Client: The target is a growth inhibitor from Alicyclobacillaceae: MTYKAGEIVLTVFPFADLTSRKKRPVLIVSSEPLHRDRGEYIGLMITSHEVRDSWDIEVNDWRQASLLFPSVVRVSKVFGLEDANITRKLGRMTERDLVGVLECFRKALY

The starting nanobody, numbered sequentially along its chain, is: QVQLQESGGGLVQAGGSLRLSCAASGNIHTSSAMGWYRQAPGKEREFVAAIGQSEQPTYADSVKGRFTISRDNAKNTVYLQMNSLKPEDTAVYYCASTVSDYWGQGTQVTVSS

The two are predicted to dock like this:
Amino acid sequence: MTYKAGEIVLTVFPFADLTSRKKRPVLIVSSEPLHRDRGEYIGLMITSHEVRDSWDIEVNDWRQASLLFPSVVRVSKVFGLEDANITRKLGRMTERDLVGVLECFRKALY
Amino acid sequence: QVQLQESGGGLVQAGGSLRLSCAASGNIHTSSAMGWYRQAPGKEREFVAAIGQSEQPTYADSVKGRFTISRDNAKNTVYLQMNSLKPEDTAVYYCASTVSDYWGQGTQVTVSS
Repeated sequence: MTYKAGEIVLTVFPFADLTSRKKRPVLIVSSEPLHRDRGEYIGLMITSHEVRDSWDIEVNDWRQASLLFPSVVRVSKVFGLEDANITRKLGRMTERDLVGVLECFRKALY
Repeated sequence: QVQLQESGGGLVQAGGSLRLSCAASGNIHTSSAMGWYRQAPGKEREFVAAIGQSEQPTYADSVKGRFTISRDNAKNTVYLQMNSLKPEDTAVYYCASTVSDYWGQGTQVTVSS
């Protein structure tokens, strides 16, 4: 099974002590060929913090995306993920929100 | 593995106050968002309030200024202080967290006119 760009997944990250784990929603932004070839994804952090600056993009349609709470994408928090990091699919970002996130992410790269 | 237990509901007259509690068990961390939903009879479950990782609160428009969400990380507990209650606040109130796979049974709040 391959998650597509725009899908939101629940992920598991180790804490700094490596003995406990933290679950967090992540927006998949990587292409299907990356996963097919390497078993990997690239994702952006989703958090329930308020927007602090232009590098945080509000998820306007968070209910339609199946998020529990008002949420933002923090485009500077980039994660490399493997299948073992993903617990399940949570939902899918609407096209209008995804466009804004991807434009902001491109600006953060170069 | 993570369980949420709601308490503090009851019957109160309009204009009164109640404080709901949500005790979390299991591996809840301060970086997780927690909050409250409510469901009135015959209606869909609706968002009420959330408190994020930085403890910044967010409220539904219908409760702003009347409800206050807070968090005690040492006790893994989230509170909802409900003031100036109205009959339309009558519902079962559910605690929610991004790391919980379950809705609990909730706690009933009934506001009489």

Consultant: All structures and binding effects discussed here come from computation rather than measurement.

Client: Would p.Ser31Ala in CDR1, together with p.Ser97Gly in CDR3, be a step backward for this binder?

Consultant: Yes, predicted binding worsens. Ser31 hydrogen-bonds to and rests against target Lys22, while Ser97 only grazes target Leu68 and Phe69. Neither new residue keeps a steady contact. Binder Ala96 also leaves Phe69, although binder Asp101 gains a salt bridge to target Lys23. The missing hydroxyl at 31 or a looser CDR3 could be responsible.

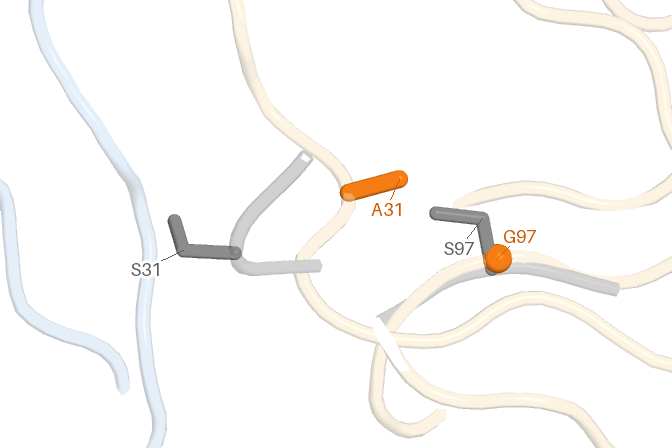
The p.Ser31Ala and p.Ser97Gly sites, with old side chains gray and new ones orange; target residues, blue in close-ups, are too distant to appear here. The close-ups each come from a single predicted structure, whose polar contacts are dashed; the text goes by what most predictions agree on, which may be fewer bonds.

Client: Is p.Thr98Val, in CDR3, deleterious to binding of the target?

Consultant: Yes, it is predicted to be deleterious. Thr98 sits against target Phe69, whereas valine merely brushes that ring and its neighbors. Binder His29 and Ser54 also lose contact with target Phe15 and His49, respectively. Valine has nearly threonine's shape, so the hydroxyl may help position the loop.

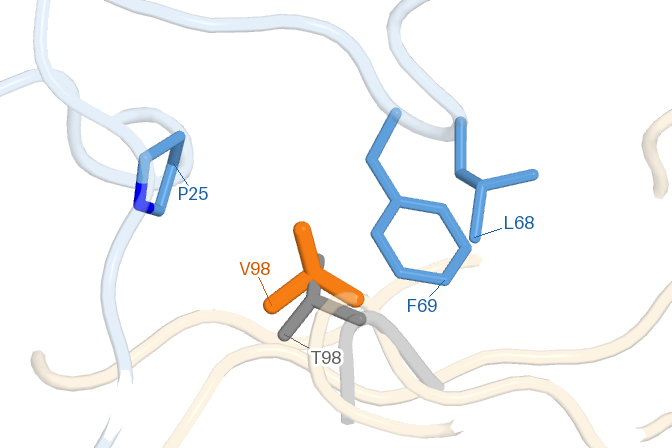
The p.Thr98Val replacement beside target Pro25, Leu68 and Phe69.

Client: Is the effect of p.Ala50Tyr in CDR2, with p.Thr98Leu, on affinity positive, negative, or null?

Consultant: Strongly negative, by prediction. Ala50 and Thr98 both lie against target Phe69, and with larger residues there, no reliable binding arrangement emerges. Crowding around the ring is plausible, but neither replacement can be singled out.

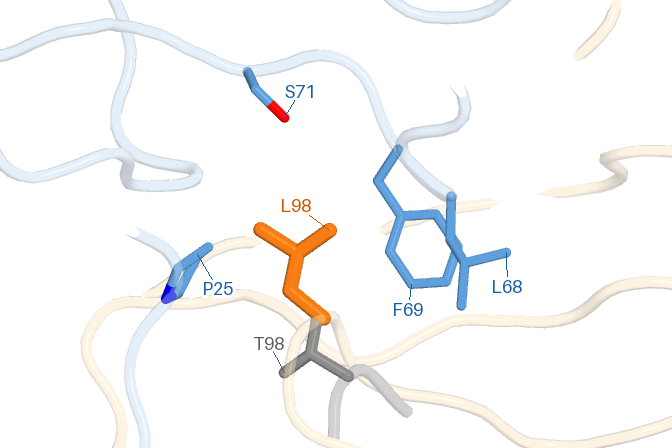
The p.Thr98Leu replacement near target Pro25, Leu68, Phe69 and Ser71.

Client: Could p.Pro57Val in CDR2, with p.Thr98Ile, cost the binder some of its grip?

Consultant: Yes, the modelled grip loosens greatly, and the binder's placement becomes uncertain. Pro57 hardly reaches target Glu50, though it may stiffen its loop. Thr98's contact with target Phe69 is again at stake. Every hydrophobic substitute at 98 so far appears in a poorer design, but only valine stands alone.

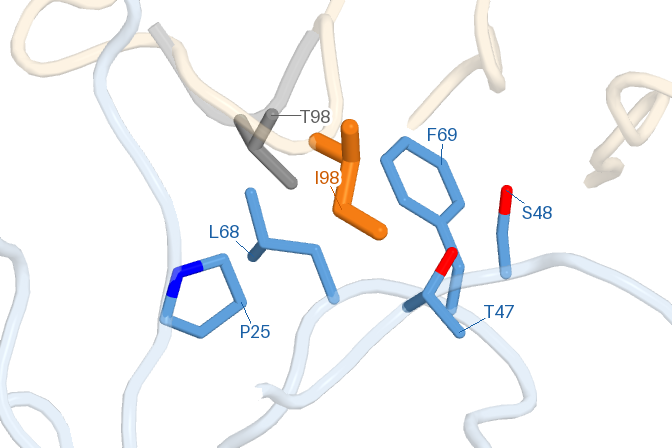
The p.Thr98Ile replacement near target Pro25, Ser48, Leu68 and Phe69.

Client: Is the CDR2 variant p.Gln53Arg better, worse, or the same as the running best?

Consultant: Worse, in the predictions. Gln53 hydrogen-bonds to target Thr47 and the Ser48 backbone and leans on His49. Arginine only skims Ser48, and binder Ser54 loses its backbone bond to His49. New CDR1 contacts with target Arg24 and Ser48 apparently fail to compensate. The long, positive side chain seems a poor fit for this loop.

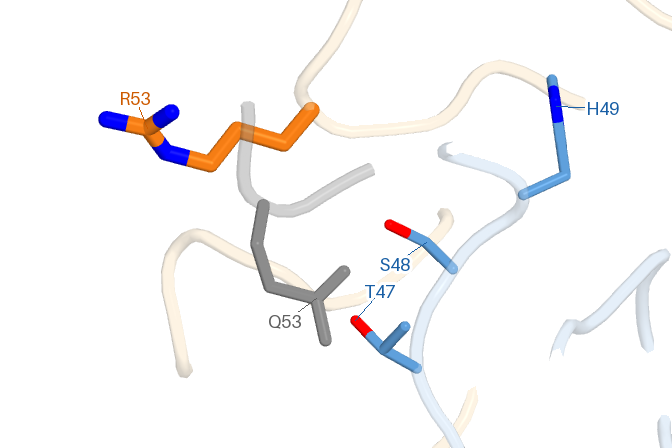
The p.Gln53Arg replacement beside target Thr47, Ser48 and His49.

Client: If the running best acquires p.Gly52Asn in CDR2, which direction would binding move?

Consultant: Upward, the predictions say. Glycine scarcely meets target Ser48. Asparagine settles against it and hydrogen-bonds to its backbone and to target Glu50. A compact amide, able to donate and accept hydrogen bonds, seems to suit this polar loop. The design becomes the running best despite losing binder Ser54's backbone bond to target His49 and some framework contact with target Phe69 and Pro70.

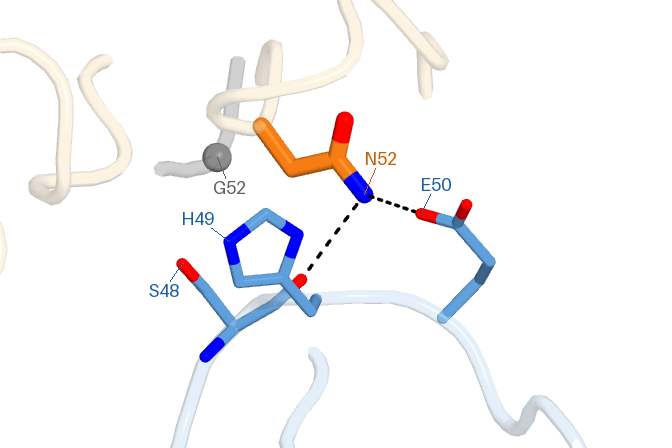
The p.Gly52Asn replacement beside target Ser48, His49 and Glu50.

Client: Would p.Asn52Ile be a step backward?

Consultant: Yes, a large one in predicted binding, with no dependable placement on the target. Isoleucine's side chain cannot reproduce asparagine's hydrogen bonds to target Ser48 and Glu50, and its branched bulk probably fits badly there.

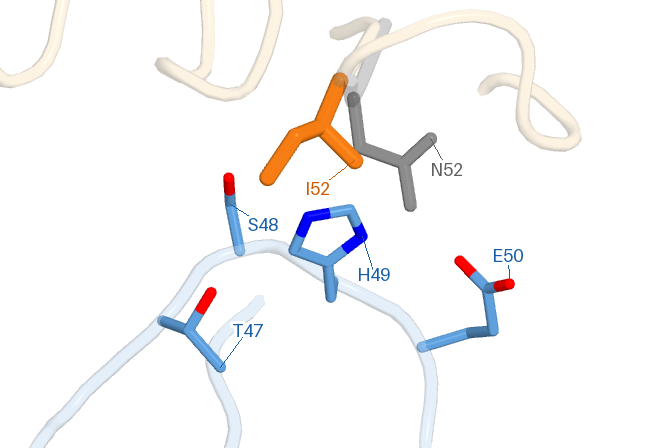
The p.Asn52Ile variant laid onto the earlier pose, near target Thr47, Ser48, His49 and Glu50.

Client: Is p.His29Glu, in CDR1, deleterious to binding?

Consultant: No, it is predicted to be neutral. In the running best, His29 rests on target Lys22. Glutamate keeps that contact and adds a salt bridge, while binder Tyr37 and Ala96 gain contact with target Phe69. The charge pair may merely repay the cost of shedding water. His29 stays.

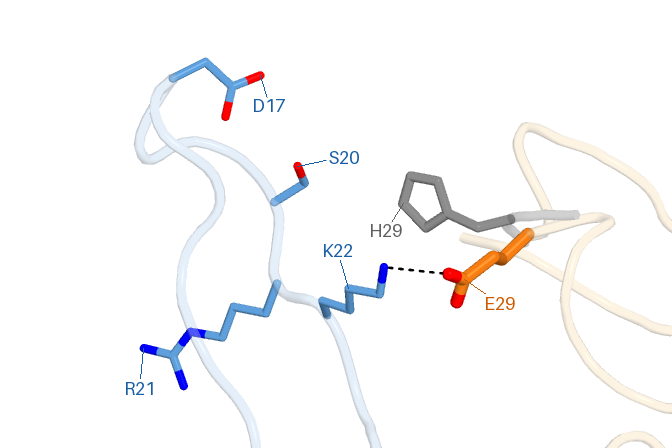
The p.His29Glu replacement near target Asp17, Ser20, Arg21 and Lys22.

Client: Is the effect of p.Asn52Asp on affinity positive, negative, or null?

Consultant: Negative, as computed. Asparagine's bonds to target Ser48 and Glu50 give way to an aspartate that touches and hydrogen-bonds to target His49. The binder shifts, regaining some framework contacts while its Gln53 and Ser54 lose contacts with His49. Aspartate lacks the amide's donor group, which probably matters in this arrangement.

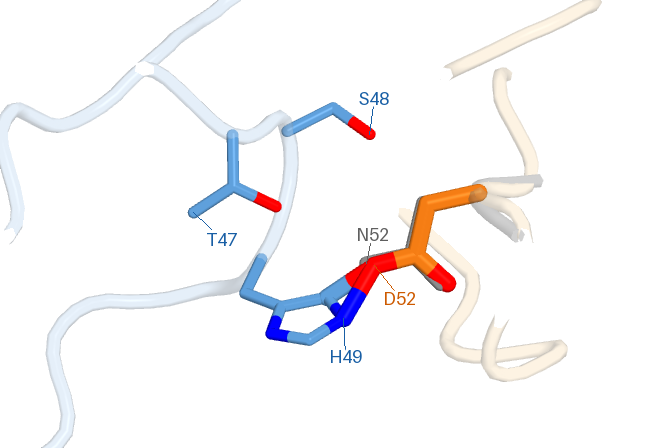
The p.Asn52Asp replacement near target Thr47, Ser48 and His49, with the old binder laid onto the new pose.

Client: Could p.Asn52His cost the binder some of its grip?

Consultant: Yes, much of it, according to the model, which finds no trustworthy pose. Histidine can form hydrogen bonds, but its ring may be too large for asparagine's place beside target Ser48 and Glu50. Polarity alone appears insufficient.

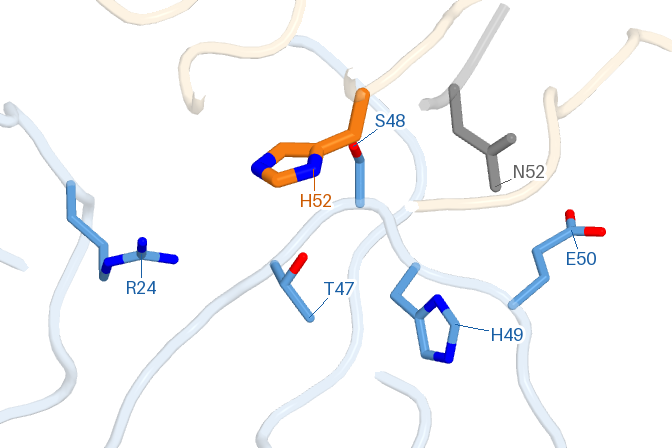
The p.Asn52His replacement near target Arg24, Ser48, His49 and Glu50.

Client: Is p.Gln53Thr better, worse, or the same as the running best?

Consultant: It is expected to bind worse. Gln53 now hydrogen-bonds to target Ser48 and lies against His49. Threonine offers only a hydrogen bond to His49, and binder Asn52 loses its bond to target Glu50. The shorter side chain probably lacks the reach.

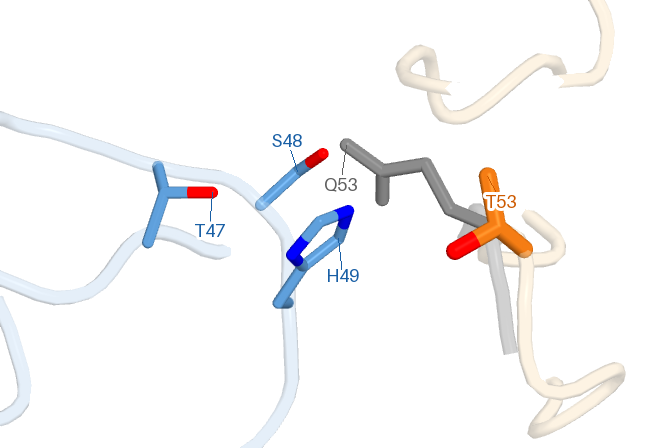
The p.Gln53Thr replacement beside target Thr47, Ser48 and His49.

Client: Suppose the running best acquires p.Ser31Gly and p.Ala50Glu. Where would binding go?

Consultant: Sharply downward, by prediction, leaving no convincing pose. Ser31 by now only grazes target Lys22 and Ser48, while Ala50 sits against Phe69. Burying a carboxylate beside that ring is a plausible cause, though glycine's flexibility could contribute.

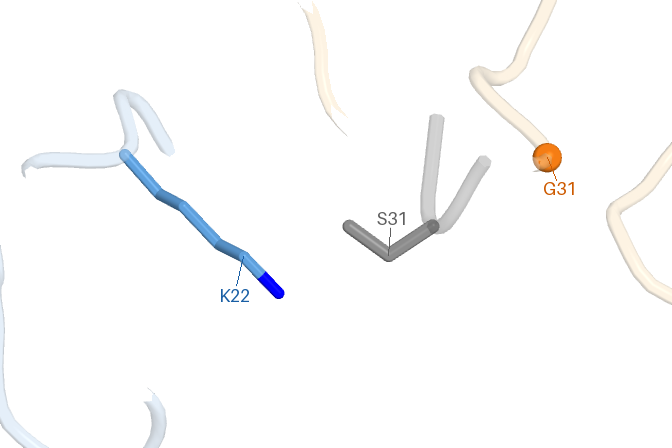
The p.Ser31Gly site near target Lys22, with the variant laid onto the earlier pose.

Client: Would p.Gln53Ser be a step backward?

Consultant: Yes, modelled binding worsens. Like threonine, serine hydrogen-bonds to target His49 but gives up glutamine's snug contact with it and the bond to Ser48. Binder Asn52 and Ser54 also lose their bonds to target Glu50 and His49, respectively. Again, length seems to matter.

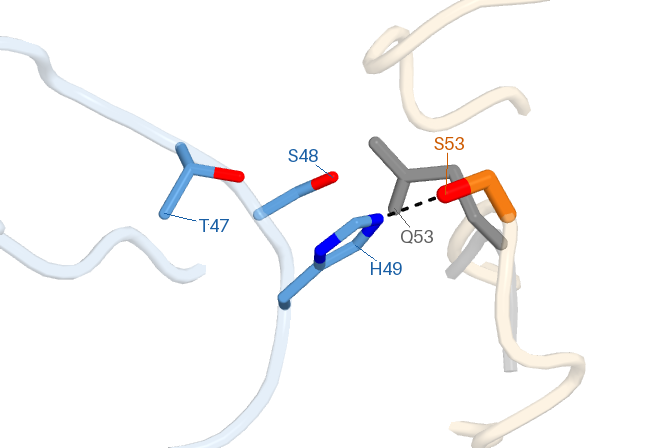
The p.Gln53Ser replacement beside target Thr47, Ser48 and His49.

Client: Is p.Ser100Tyr, in CDR3, deleterious to binding?

Consultant: No, it is predicted to be advantageous. Serine hardly reaches target Arg88. Tyrosine nestles among target Leu10, Pro25, Leu67, Leu68 and Leu90 and hydrogen-bonds to the Leu68 backbone. The binder shifts, so its Phe47 leaves target Phe69 and its Asn52 loses the bonds to target Ser48 and Glu50. Covering that hydrophobic patch seems to outweigh these losses, and this design becomes the running best.

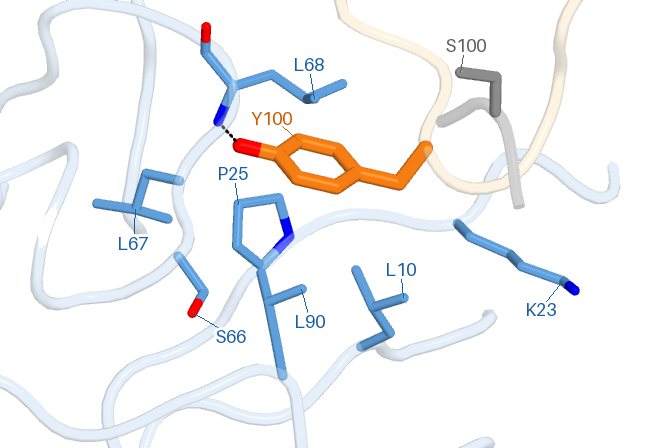
The p.Ser100Tyr replacement among target Leu10, Pro25, Leu67, Leu68 and Leu90.

Client: With Tyr100 in place, is the effect of p.Asn52Asp positive, negative, or null?

Consultant: Null, in the predictions. Asn52 now only brushes target Ser48 and Glu50, and aspartate puts a like charge near Glu50 at no evident cost. The replacement probably matters less this time because the amide's hydrogen bonds are already gone. Asn52 stays.

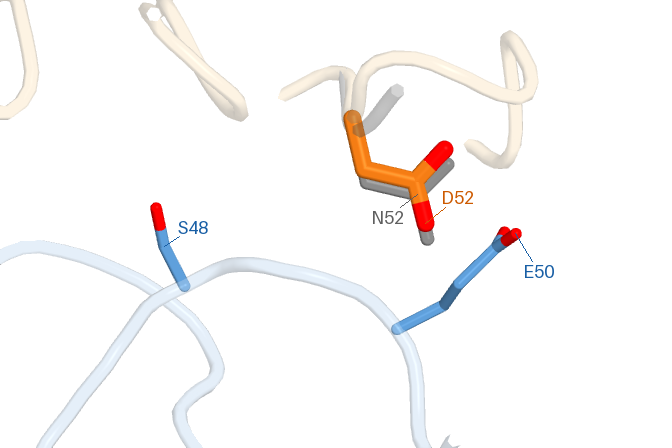
The p.Asn52Asp replacement near target Ser48 and Glu50.

Client: Could p.Tyr100Lys cost the binder some of its grip?

Consultant: Yes, the predicted grip loosens greatly. Lysine loses tyrosine's hydrophobic contacts and its bond to the target backbone, only skimming target Leu68 and Arg88. The binder moves, and its His29 picks up target Ser20. A flexible, charged chain seems a poor substitute for a ring among leucines.

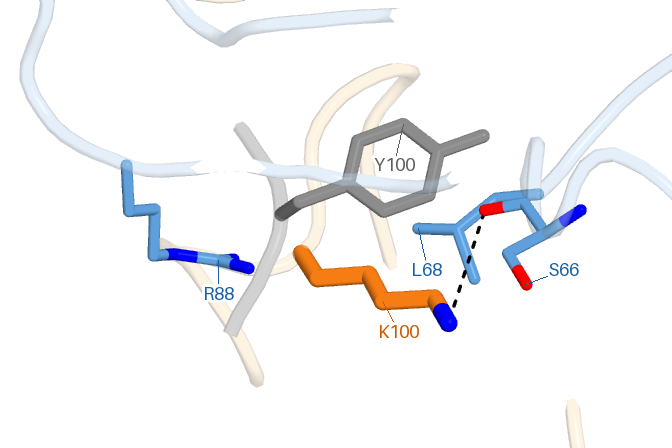
The p.Tyr100Lys replacement near target Ser66, Leu68 and Arg88, with the old binder laid onto the new pose.

Client: Is p.Gln53Glu better, worse, or the same as the running best?

Consultant: About the same, as modelled. Here Gln53 touches and hydrogen-bonds to target His49. Glutamate lies against Ser48 and His49, bonding to the former and to the latter's backbone, and binder Asn52 regains target Glu50. Keeping glutamine's length may be what preserves the fit, though the added contacts bring no clear benefit. Gln53 stays.

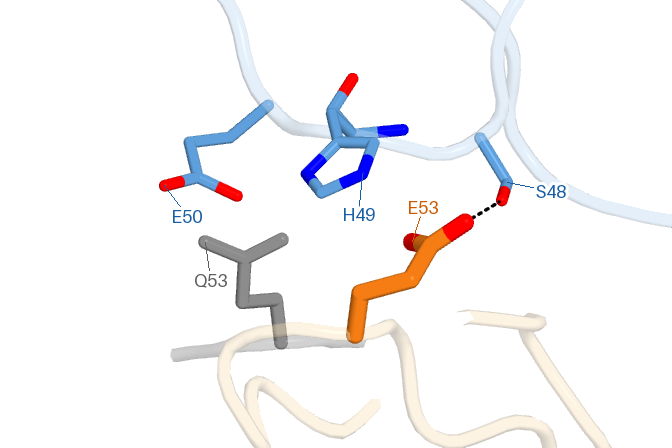
The p.Gln53Glu replacement beside target Ser48, His49 and Glu50.

Client: If the running best acquires p.Asp101Lys in CDR3, which way would binding move?

Consultant: Far downward, the computation suggests. Asp101 forms a salt bridge with target Arg88, which lysine scarcely touches and would tend to repel. The binder shifts, and its Tyr100 loses hold of target Pro25 and Leu68. Contacts recovered with target Phe69, Ser48 and Lys23 apparently cannot make up for that.

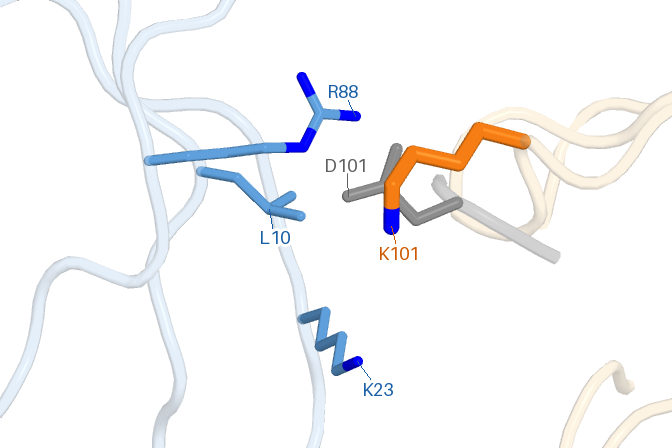
The p.Asp101Lys replacement near target Leu10, Lys23 and Arg88.

Client: Would p.Ser54Arg with p.Gln56Lys, both in CDR2, be a step backward?

Consultant: No, a predicted step forward, and both are kept. Ser54 hydrogen-bonds to target Glu50, while Gln56 has no steady partner. Arginine and lysine each only graze Glu50, but binder Asn52 regains its bond to it, and the backbone of binder Ser31 bonds to target His49. Positive charge near Glu50 may help, although no salt bridge appears and neither replacement can be credited alone.

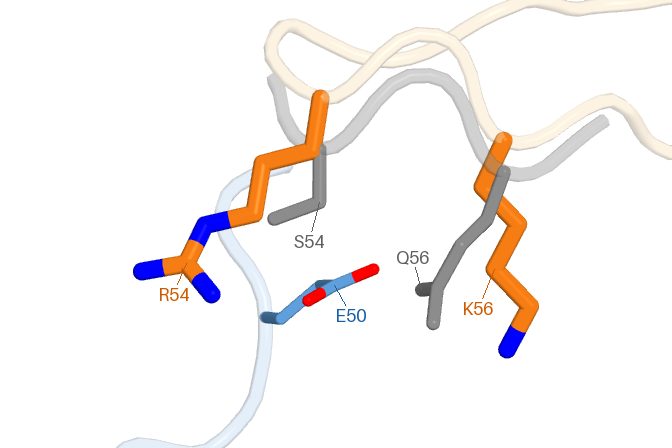
The p.Ser54Arg and p.Gln56Lys replacements near target Glu50.

Client: Which design is best overall?

Consultant: This last one, carrying p.Gly52Asn, p.Ser54Arg, p.Gln56Lys and p.Ser100Tyr. It is predicted to bind far better than the start, with a confidently modelled interface.

Its sequence is: QVQLQESGGGLVQAGGSLRLSCAASGNIHTSSAMGWYRQAPGKEREFVAAINQREKPTYADSVKGRFTISRDNAKNTVYLQMNSLKPEDTAVYYCASTVYDYWGQGTQVTVSS

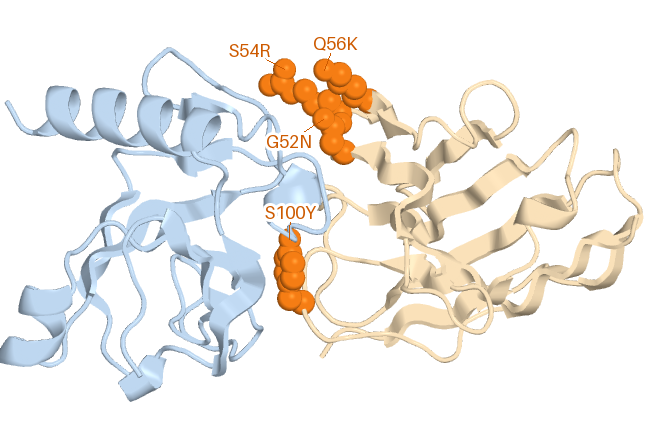
The whole final complex, with the target pale blue, the binder pale orange and the changed side chains as orange spheres.

Client: What does this target want from a binder?

Consultant: The predictions favor an aromatic residue at binder position 100, specifically tyrosine, covering the target patch of Leu10, Pro25, Leu67, Leu68 and Leu90. Beside it they favor the acidic Asp101, paired with target Arg88 and Lys23. Small binder residues, Ala33, Ala50, Ala96 and Thr98, surround target Phe69. In the binder's framework, Tyr37 and Trp103 hold target Leu68, while Phe47 meets target Trp62 and Arg63.

Facing the target's Ser48 to Glu50 loop, they favor a compact polar residue at binder position 52, preferably asparagine, and glutamine or glutamate at 53. Arg54 and Lys56 are favored as a pair.

They argue against lysine at binder positions 100 and 101, isoleucine or histidine at 52, arginine, serine or threonine at 53, and valine at 98. Larger residues at 50 or 98 also look risky, though that evidence comes only from paired replacements.